The target was the HutD protein from Alphaproteobacteria.

Target sequence: MTSALYLPAAERVSRPWKNGGGLTADLAIEPAGAGLDDFDWRISIARVEAAGPFSAFPGVERVMAILSGEGLSLTVGAAPPVALTPASEPHRFPADRPTDCALLGGPVTDLNVMVRRGRAEAALTRIALEPGVAETFESGPAVLLWVEGEGALEVADLSLRPAPLDAVRCDGPARWRLRADGPVLAWLAAVS

Starting nanobody sequence: QWQLVESGGGLVQAGGSLRLSCTASGFTFSIYDMGWYRQTAGNEREWVAAIFSTGKTIYADSVKGRFTISRDNAKNTVYLQMNSLKPEDTAVYYCAAWIHDDAEGLGGTDYWGQGTPVTVSS

The two are predicted to dock like this:
């Protein structure tokens, strides 16, 4: 059984972007202490407050989900713009092309998984539970982000009633149990 | 060994002013971006203001127009001038230093101070 690491939202530190267009906080980085040029994979939450460019990362694929706000329009390279909202499926795109962002309304919070091609694979899965529902599932290495909702989360030796944006990281196979008292929204960021 | 030492915190009446200072040693101050954060009990540490090594400044919306960040590279010091203080500005204020080279703030914070408490009475 893999041990689980609790990542409380209350201990998370967001950092401003140099262009003033947003804030970013890291949830997990592999290997630990890796810089921008040598991570295998990286999971972060960003608050996008203005239109502007995203960073480019050689050899990296990026998977993005919108957690809150009215959404954003993403333009990657010469491709047509793609609108992303909280209802959208996760969007995968090459992070080594010029990428610009426009807001469809006010600020947007998004979840990002970045993987270096050939080093890791990533997937984002939405978990939406109706009141009174419980789910059990298994994963490989993953980070579960509890976006909102009243309920409980059990994994390994952790038993939690998560606050909004609390997360849990497992570095190996894990069995997850989620229980919704009210409507629950979570995301599972699987890396392999 | 690096150090960030904050000073200037204290008790002030609403509408008043305070000036915080943070003096750095043990690293090349002039190439680092500097910032101020604040934290109340039971809440996440909130970014307040940043001044980049280029001199560019940015502010959180909650303090824009009231707070001014500045730096003096000759003294290895960053300042936060806090005017028109409100009770909701009550917090422990932390100095931070970092280097990152992208637009999305993905670099880590390299250094933290120990914090200086600020209390704004109504």
């Amino acid at each position: 059984m893999t041990s689980a690491l609790y990542l409380p939202a209350a201990e998370r530190v967001s950092r401003p972007w140099k262009n003033g267009g947003g804030l970013t906080a890291d949830l997990a980085i592999e290997p630990a202490g890796a810089g921008l040029d040598d991570f295998d994979w990286r999971i972060s939450i960003a608050r996008v407050e203005a239109a502007g460019p995203f960073s480019a990362f050689p050899g990296v694929e990026r998977v993005m989900a919108i957690l809150s706000g009215e959404g954003l329009s993403l333009t990657v390279g010469a491709a047509p713009p793609v609108a992303l909202t909280p209802a959208s499926e996760p969007h995968r795109f090459p992070a080594d092309r010029p990428t610009d962002c426009a807001l469809l309304g006010g600020p947007v919070t998004d979840l990002n998984v970045m993987v270096r091609r050939g080093r890791a694979e990533a997937a984002l899965t939405r978990i939406a539970l109706e009141p009174g529902v419980a789910e059990t599932f298994e994963s490989g290495p993953a980070v579960l982000l509890w976006v909102e909702g009243e309920g409980a989360l059990e994994v390994a030796d952790l038993s939690l009633r998560p606050a909004p944006l609390d997360a849990v990281r497992c570095d190996g196979p894990a069995r997850w149990r989620l229980r919704a008292d009210g409507p629950v929204l979570a995301w599972l960021a699987a890396v392999s | 060994q690096w150090q960030l030492v904050e000073s200037g915190g204290g008790l002030v009446q609403a509408g008043g002013s305070l000036r915080l200072s943070c003096t750095a040693s043990g690293f090349t101050f002039s190439i680092y971006d500097m910032g101020w954060y604040r934290q109340t009990a039971g809440n996440e540490r909130e970014w307040v203001a940043a001044i980049f090594s280029t001199g560019k400044t940015i502010y959180a919306d909650s303090v824009k127009g009231r707070f001014t960040i500045s730096r003096d590279n000759a003294k290895n010091t960053v300042y936060l001038q806090m005017n028109s203080l409100k009770p909701e500005d009550t917090a422990v204020y932390y100095c931070a230093a970092w280097i990152h080279d992208d637009a999305e703030g993905l670099g880590g914070t390299d250094y933290w101070g120990q914090g200086t408490p600020v209390t704004v009475s109504s």

All structures and binding outcomes here were computed, and none was tested by experiment.

The first candidate, carrying Gly107Trp, Gly108Asp and Thr109Tyr in the binder's CDR3 loop, was predicted to bind far worse than the starting design, which remained the reference (the best design so far). The Gly107 backbone and Thr109 had hydrogen-bonded to target Arg15, with Gly108 grazing it. No reliable pose emerged afterwards, perhaps because the larger side chains together crowded this stretch.

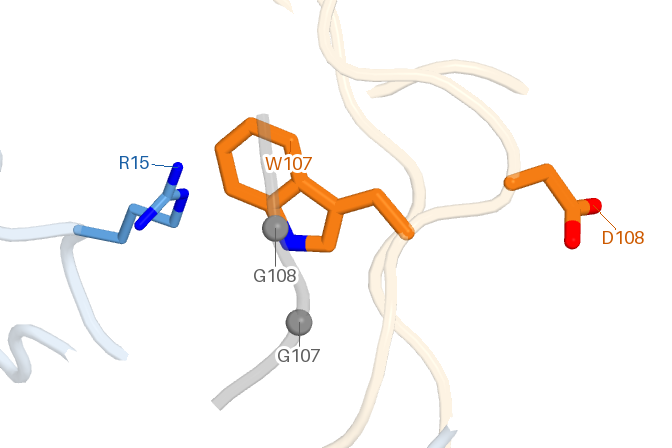
Gly107Trp and Gly108Asp on the reference pose, with old residues gray, new ones orange and target Arg15 blue. Only one of the repeated predictions is pictured each time, with dashes for its possible hydrogen bonds; the text counts only contacts that most of the models share.

With Glu104Asp introduced, predicted affinity fell. Glu104 had formed a salt bridge with target Arg62, lain against Trp17, Phe54 and Ser55, and hydrogen-bonded through its backbone to Trp17, Thr24 and Ser55. The variant could not be placed with confidence. Aspartate keeps the charge but is one methylene shorter, so reaching the same partners may have strained the loop.

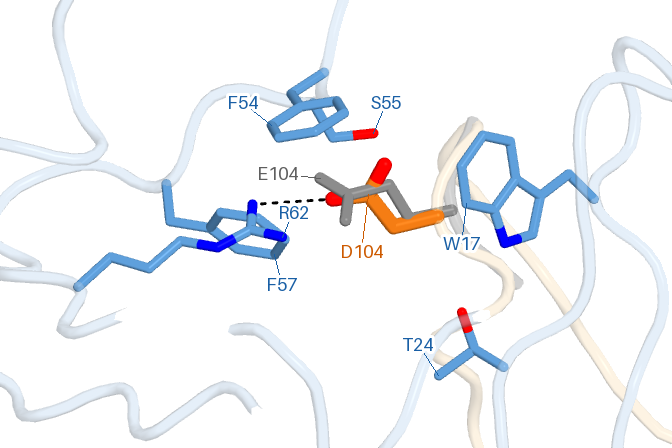
Glu104Asp with target Trp17, Thr24, Phe54, Ser55 and Arg62.

My read on Gly105Met was a large predicted loss in affinity. Gly105 had skimmed target Arg15, Pro16, Trp17 and Thr24, and methionine left the binding mode unresolved. There was probably little room for a side chain, or the turn needed glycine's backbone freedom.

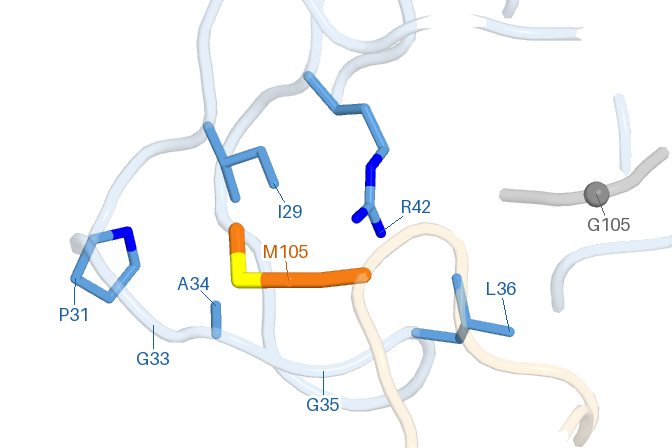
Gly105Met on the reference pose, with target Ile29, Pro31, Leu36 and Arg42.

In a word, the prediction for His100Trp was neutral, and the reference stood. Tryptophan kept the backbone hydrogen bond to target Lys18 but leaned on Arg15 instead of that lysine. Binder Asp110 gained a salt bridge to Arg15, which may have offset contacts shed by binder Asp102, Glu104 and Leu106.

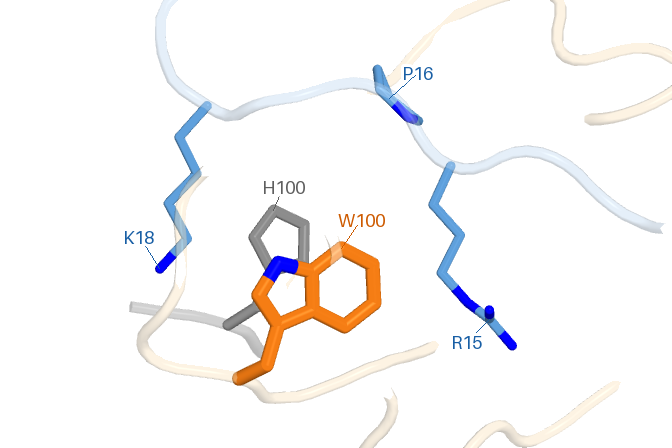
His100Trp with target Arg15, Pro16 and Lys18.

The Glu104Gly variant was expected to bind far worse. Glycine left nothing to pair with target Arg62 and no side chain to rest against Trp17 and Phe54. That loss, perhaps with added loop flexibility, would explain why no convincing complex formed.

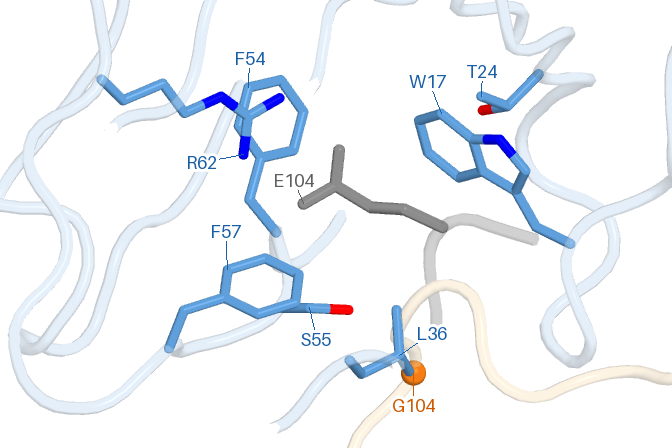
Glu104Gly on the reference pose, with target Trp17, Phe54, Ser55 and Arg62.

With Asp102Leu in place, computed affinity fell sharply. Asp102 had rested against target Leu36 and Ser55, yet the hydrophobic replacement gave no dependable pose. Those contacts did not explain so large an effect.

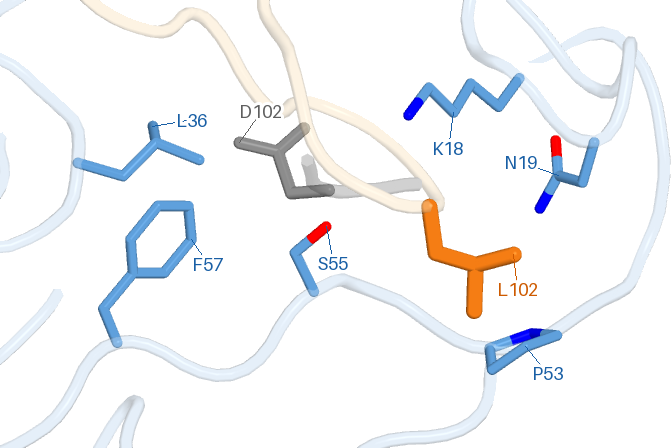
Asp102Leu with target Lys18, Leu36, Ser55 and Phe57.

I read Ala103Asn as a probable gain in predicted affinity, and it became the reference. The alanine backbone had hydrogen-bonded to target Ser55, whereas asparagine only brushed Trp17, Lys18, Asn19 and Ser55. Binder His100 and Asp102 also lost some packing, so the contacts did not account for the improvement.

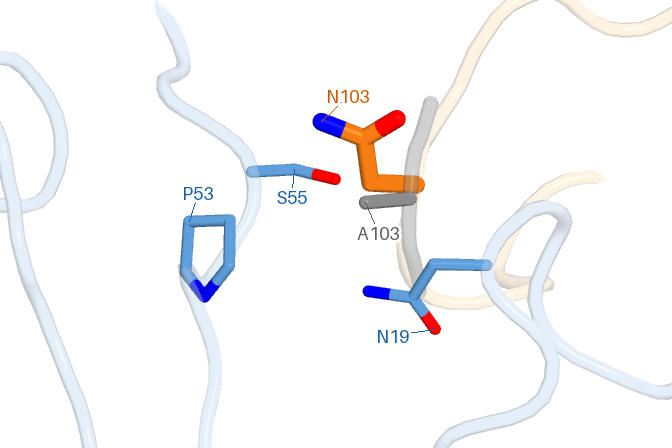
Ala103Asn with target Asn19, Pro53 and Ser55.

Put briefly, Glu104Gly on the Asn103 background was predicted to be far worse. The glutamate had still engaged target Arg62, Trp17 and Phe54, and without it the pose was again uncertain. The neighbouring asparagine apparently could not compensate.

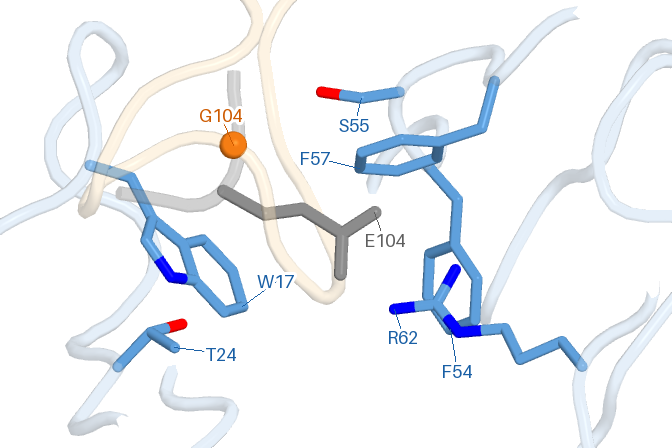
Glu104Gly with target Trp17, Thr24, Phe54 and Arg62.

The candidate combining Asp33Ser in CDR1 with Trp98Asn and Asp102Glu in CDR3 was modelled as binding far worse. In the reference, Asp33 lightly touched target Lys18, Trp98 lay against target Arg15 and Pro16, and Asp102 paired with that arginine while contacting target Leu36. No trustworthy pose remained. Losing the broad indole surface was a plausible cause, but the replacements were not tested separately.

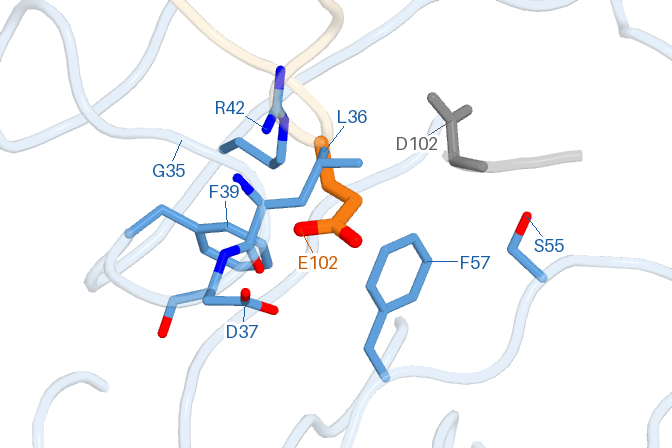
Asp102Glu on the reference pose, with target Leu36, Asp37, Arg42 and Ser55.

With Ile58Thr introduced in CDR2, predicted affinity dropped steeply. Isoleucine had covered target Pro16 and Gly20, and the variant found no settled position. The smaller, more polar threonine probably matched that largely nonpolar patch poorly.

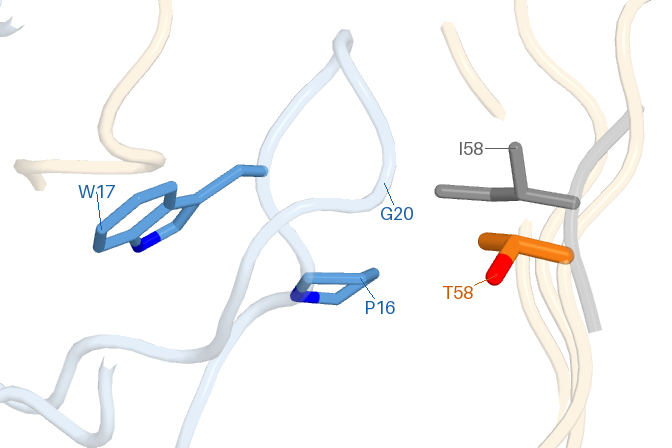
Ile58Thr with target Pro16, Trp17 and Gly20.

My reading of Asn103Asp, Glu104Ser and Thr109Pro together was a large loss in computed affinity. Asn103 and Thr109 had made only glancing contacts, while Glu104 held the salt bridge to target Arg62. The new complex was poorly defined. Losing the glutamate probably contributed, though the relocated charge or the rigid proline could also have hurt.

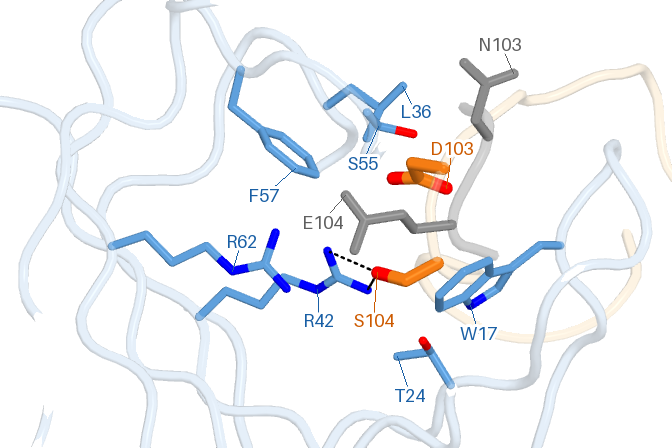
Glu104Ser and Asn103Asp with target Trp17, Thr24, Ser55 and Arg62.

The short verdict on Phe52Tyr, in CDR2, was far worse predicted binding. The phenyl ring had pressed against target Lys18, and adding just a hydroxyl left no credible pose. That group may have clashed or been buried without a partner.

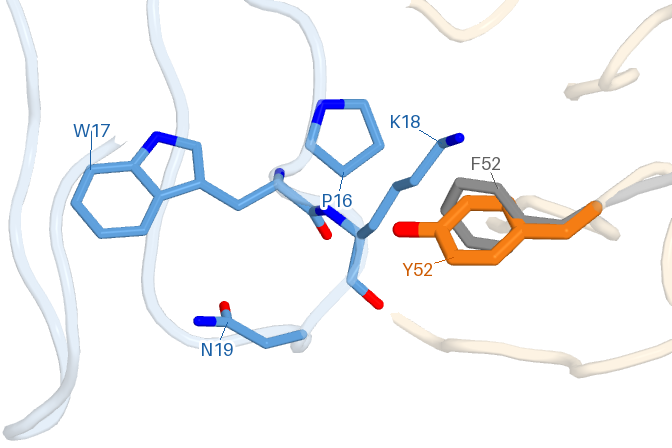
Phe52Tyr on the reference pose, with target Pro16, Trp17, Lys18 and Asn19.

The His100Ser variant was predicted to bind far better and became the reference, retaining Asn103. Histidine had by then only grazed target Arg15 and Lys18, and serine made similarly faint contact with Lys18 and Leu36. The gains lay further along CDR3, where Asp101 now packed against target Ser55 and Phe57, and Asn103 against target Phe54, although binder Ile58 lost its packing with target Gly20. A small residue may have let the loop settle in a way that neither histidine nor tryptophan allowed.

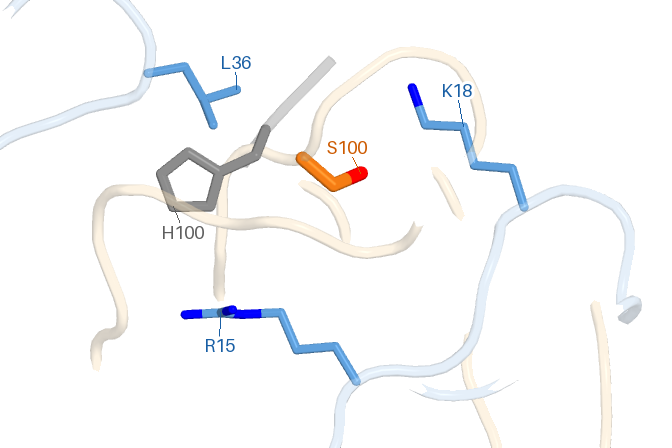
His100Ser with target Arg15, Lys18 and Leu36.

With Glu104Ser added to this reference, modelled affinity fell. Serine preserved the backbone hydrogen bonds to target Trp17 and Thr24, but gave up the Arg62 salt bridge, the bond to the Ser55 backbone and the packing against Trp17 and Phe54. New bonds from binder Ser100 and Asp102 to target Lys18 apparently fell short of replacing them, suggesting that the glutamate side chain itself mattered.

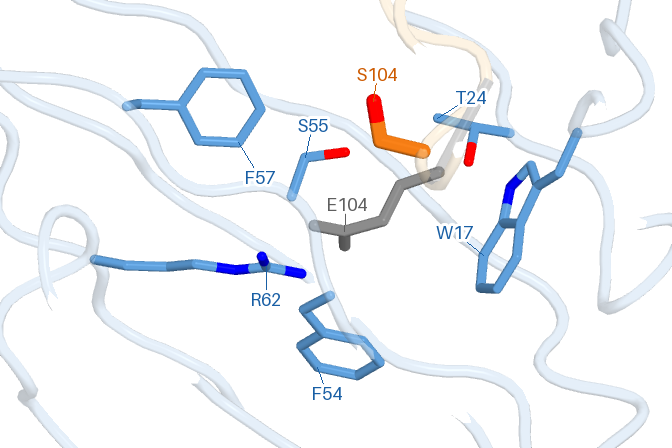
Glu104Ser with target Trp17, Thr24, Phe54, Ser55 and Arg62.

I took Asp102Glu, Glu104Asp and Leu106Gln together as a probable loss in predicted affinity. Position 102 stayed peripheral, and Asp104 still reached target Arg62 but no longer packed against Trp17. Leu106 had nestled against target Thr24, Phe57 and Met114; glutamine kept the Phe57 and Met114 contacts and hydrogen-bonded to target Arg42 and Ser44. The added polar bonds may not have repaid the lost packing, though no single replacement could be blamed.

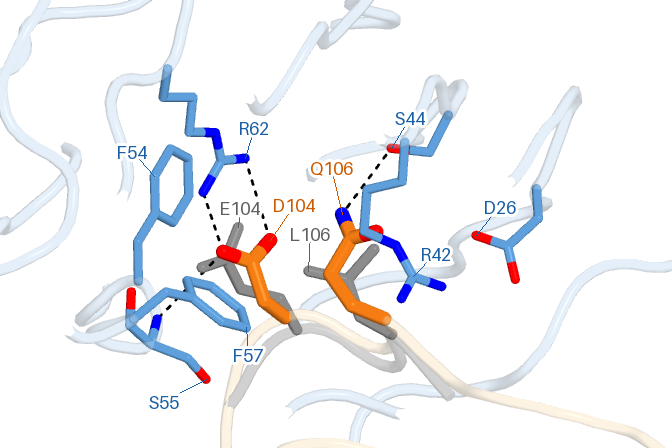
Glu104Asp and Leu106Gln with target Arg42, Ser44, Phe54, Phe57 and Arg62.

Summed up, the prediction for Asp101Gly, Asn103Asp and Glu104Leu was far worse. All three reference residues had hydrogen-bonded to target Ser55 and packed along the stretch from Pro53 to Phe57, with Glu104 also pairing with target Arg62. The variant had no clear binding mode, probably because so much of this network changed at once.

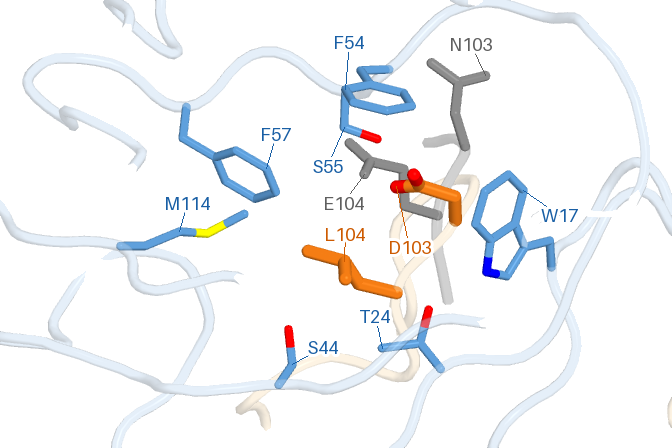
Glu104Leu and Asn103Asp on the reference pose, with target Trp17, Phe54, Ser55 and Phe57.

The candidate carrying Phe29Val, Ile31Thr and Gly108Glu was expected to bind better and became the reference. Positions 29 and 31, in CDR1, had no persistent target contact before or after. Gly108 had only skirted target Arg15, Ala34 and Gly35, whereas glutamate lay against Gly35 and Leu36. That added surface was a plausible explanation, but an indirect effect of the CDR1 replacements could not be excluded.

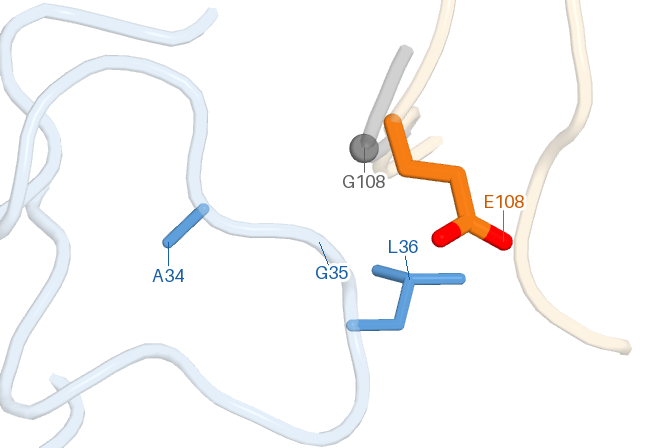
Gly108Glu with target Ala34, Gly35 and Leu36.

This candidate was the best overall, carrying Phe29Val, Ile31Thr, His100Ser, Ala103Asn and Gly108Glu. Its interface was confidently modelled, and it was predicted to bind far better than the starting design.

Final sequence: QWQLVESGGGLVQAGGSLRLSCTASGFTVSTYDMGWYRQTAGNEREWVAAIFSTGKTIYADSVKGRFTISRDNAKNTVYLQMNSLKPEDTAVYYCAAWISDDNEGLGETDYWGQGTPVTVSS

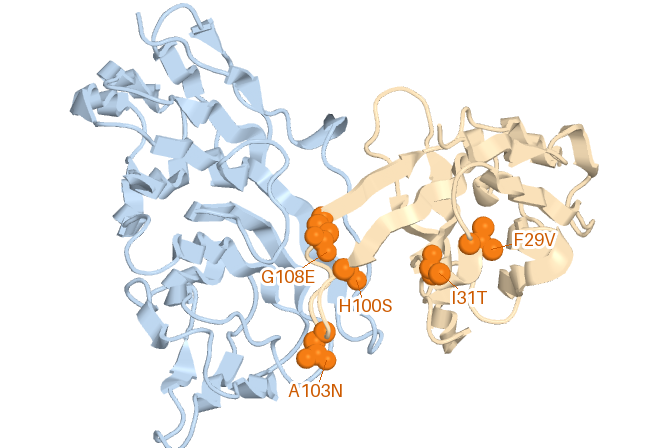
The whole final complex, with the target pale blue, the binder pale orange and side chains that differ from the start as orange spheres.

The predictions favored a binder whose CDR3 centred on Glu104, with a side chain long enough to lie against target Trp17 and Phe54 and charged to pair with Arg62. Around it they favored a small serine at 100, asparagine at 103 and glycine at 105. In the best model, binder Asp101 engaged target Ser55 and Phe57, Leu106 met target Thr24, Phe57 and Met114, and the Gly107 backbone bonded to target Arg42. Binder Glu108 covered target Gly35 and Leu36, and Asp110 paired with target Arg15.

Along the target stretch from Val13 to Gly20, the favored surface was largely aromatic or nonpolar, supplied by binder Tyr37, Trp47, Phe52, Ile58, Trp98 and Trp112, with binder Asp33 and Lys56 bonding to target Lys18. The predictions argued against shortening or neutralizing Glu104, putting methionine at 105 or leucine at 102, and placing tyrosine at 52 or threonine at 58. Enlarging positions 107 to 109 all at once also fared badly, although the best design accommodated glutamate at 108.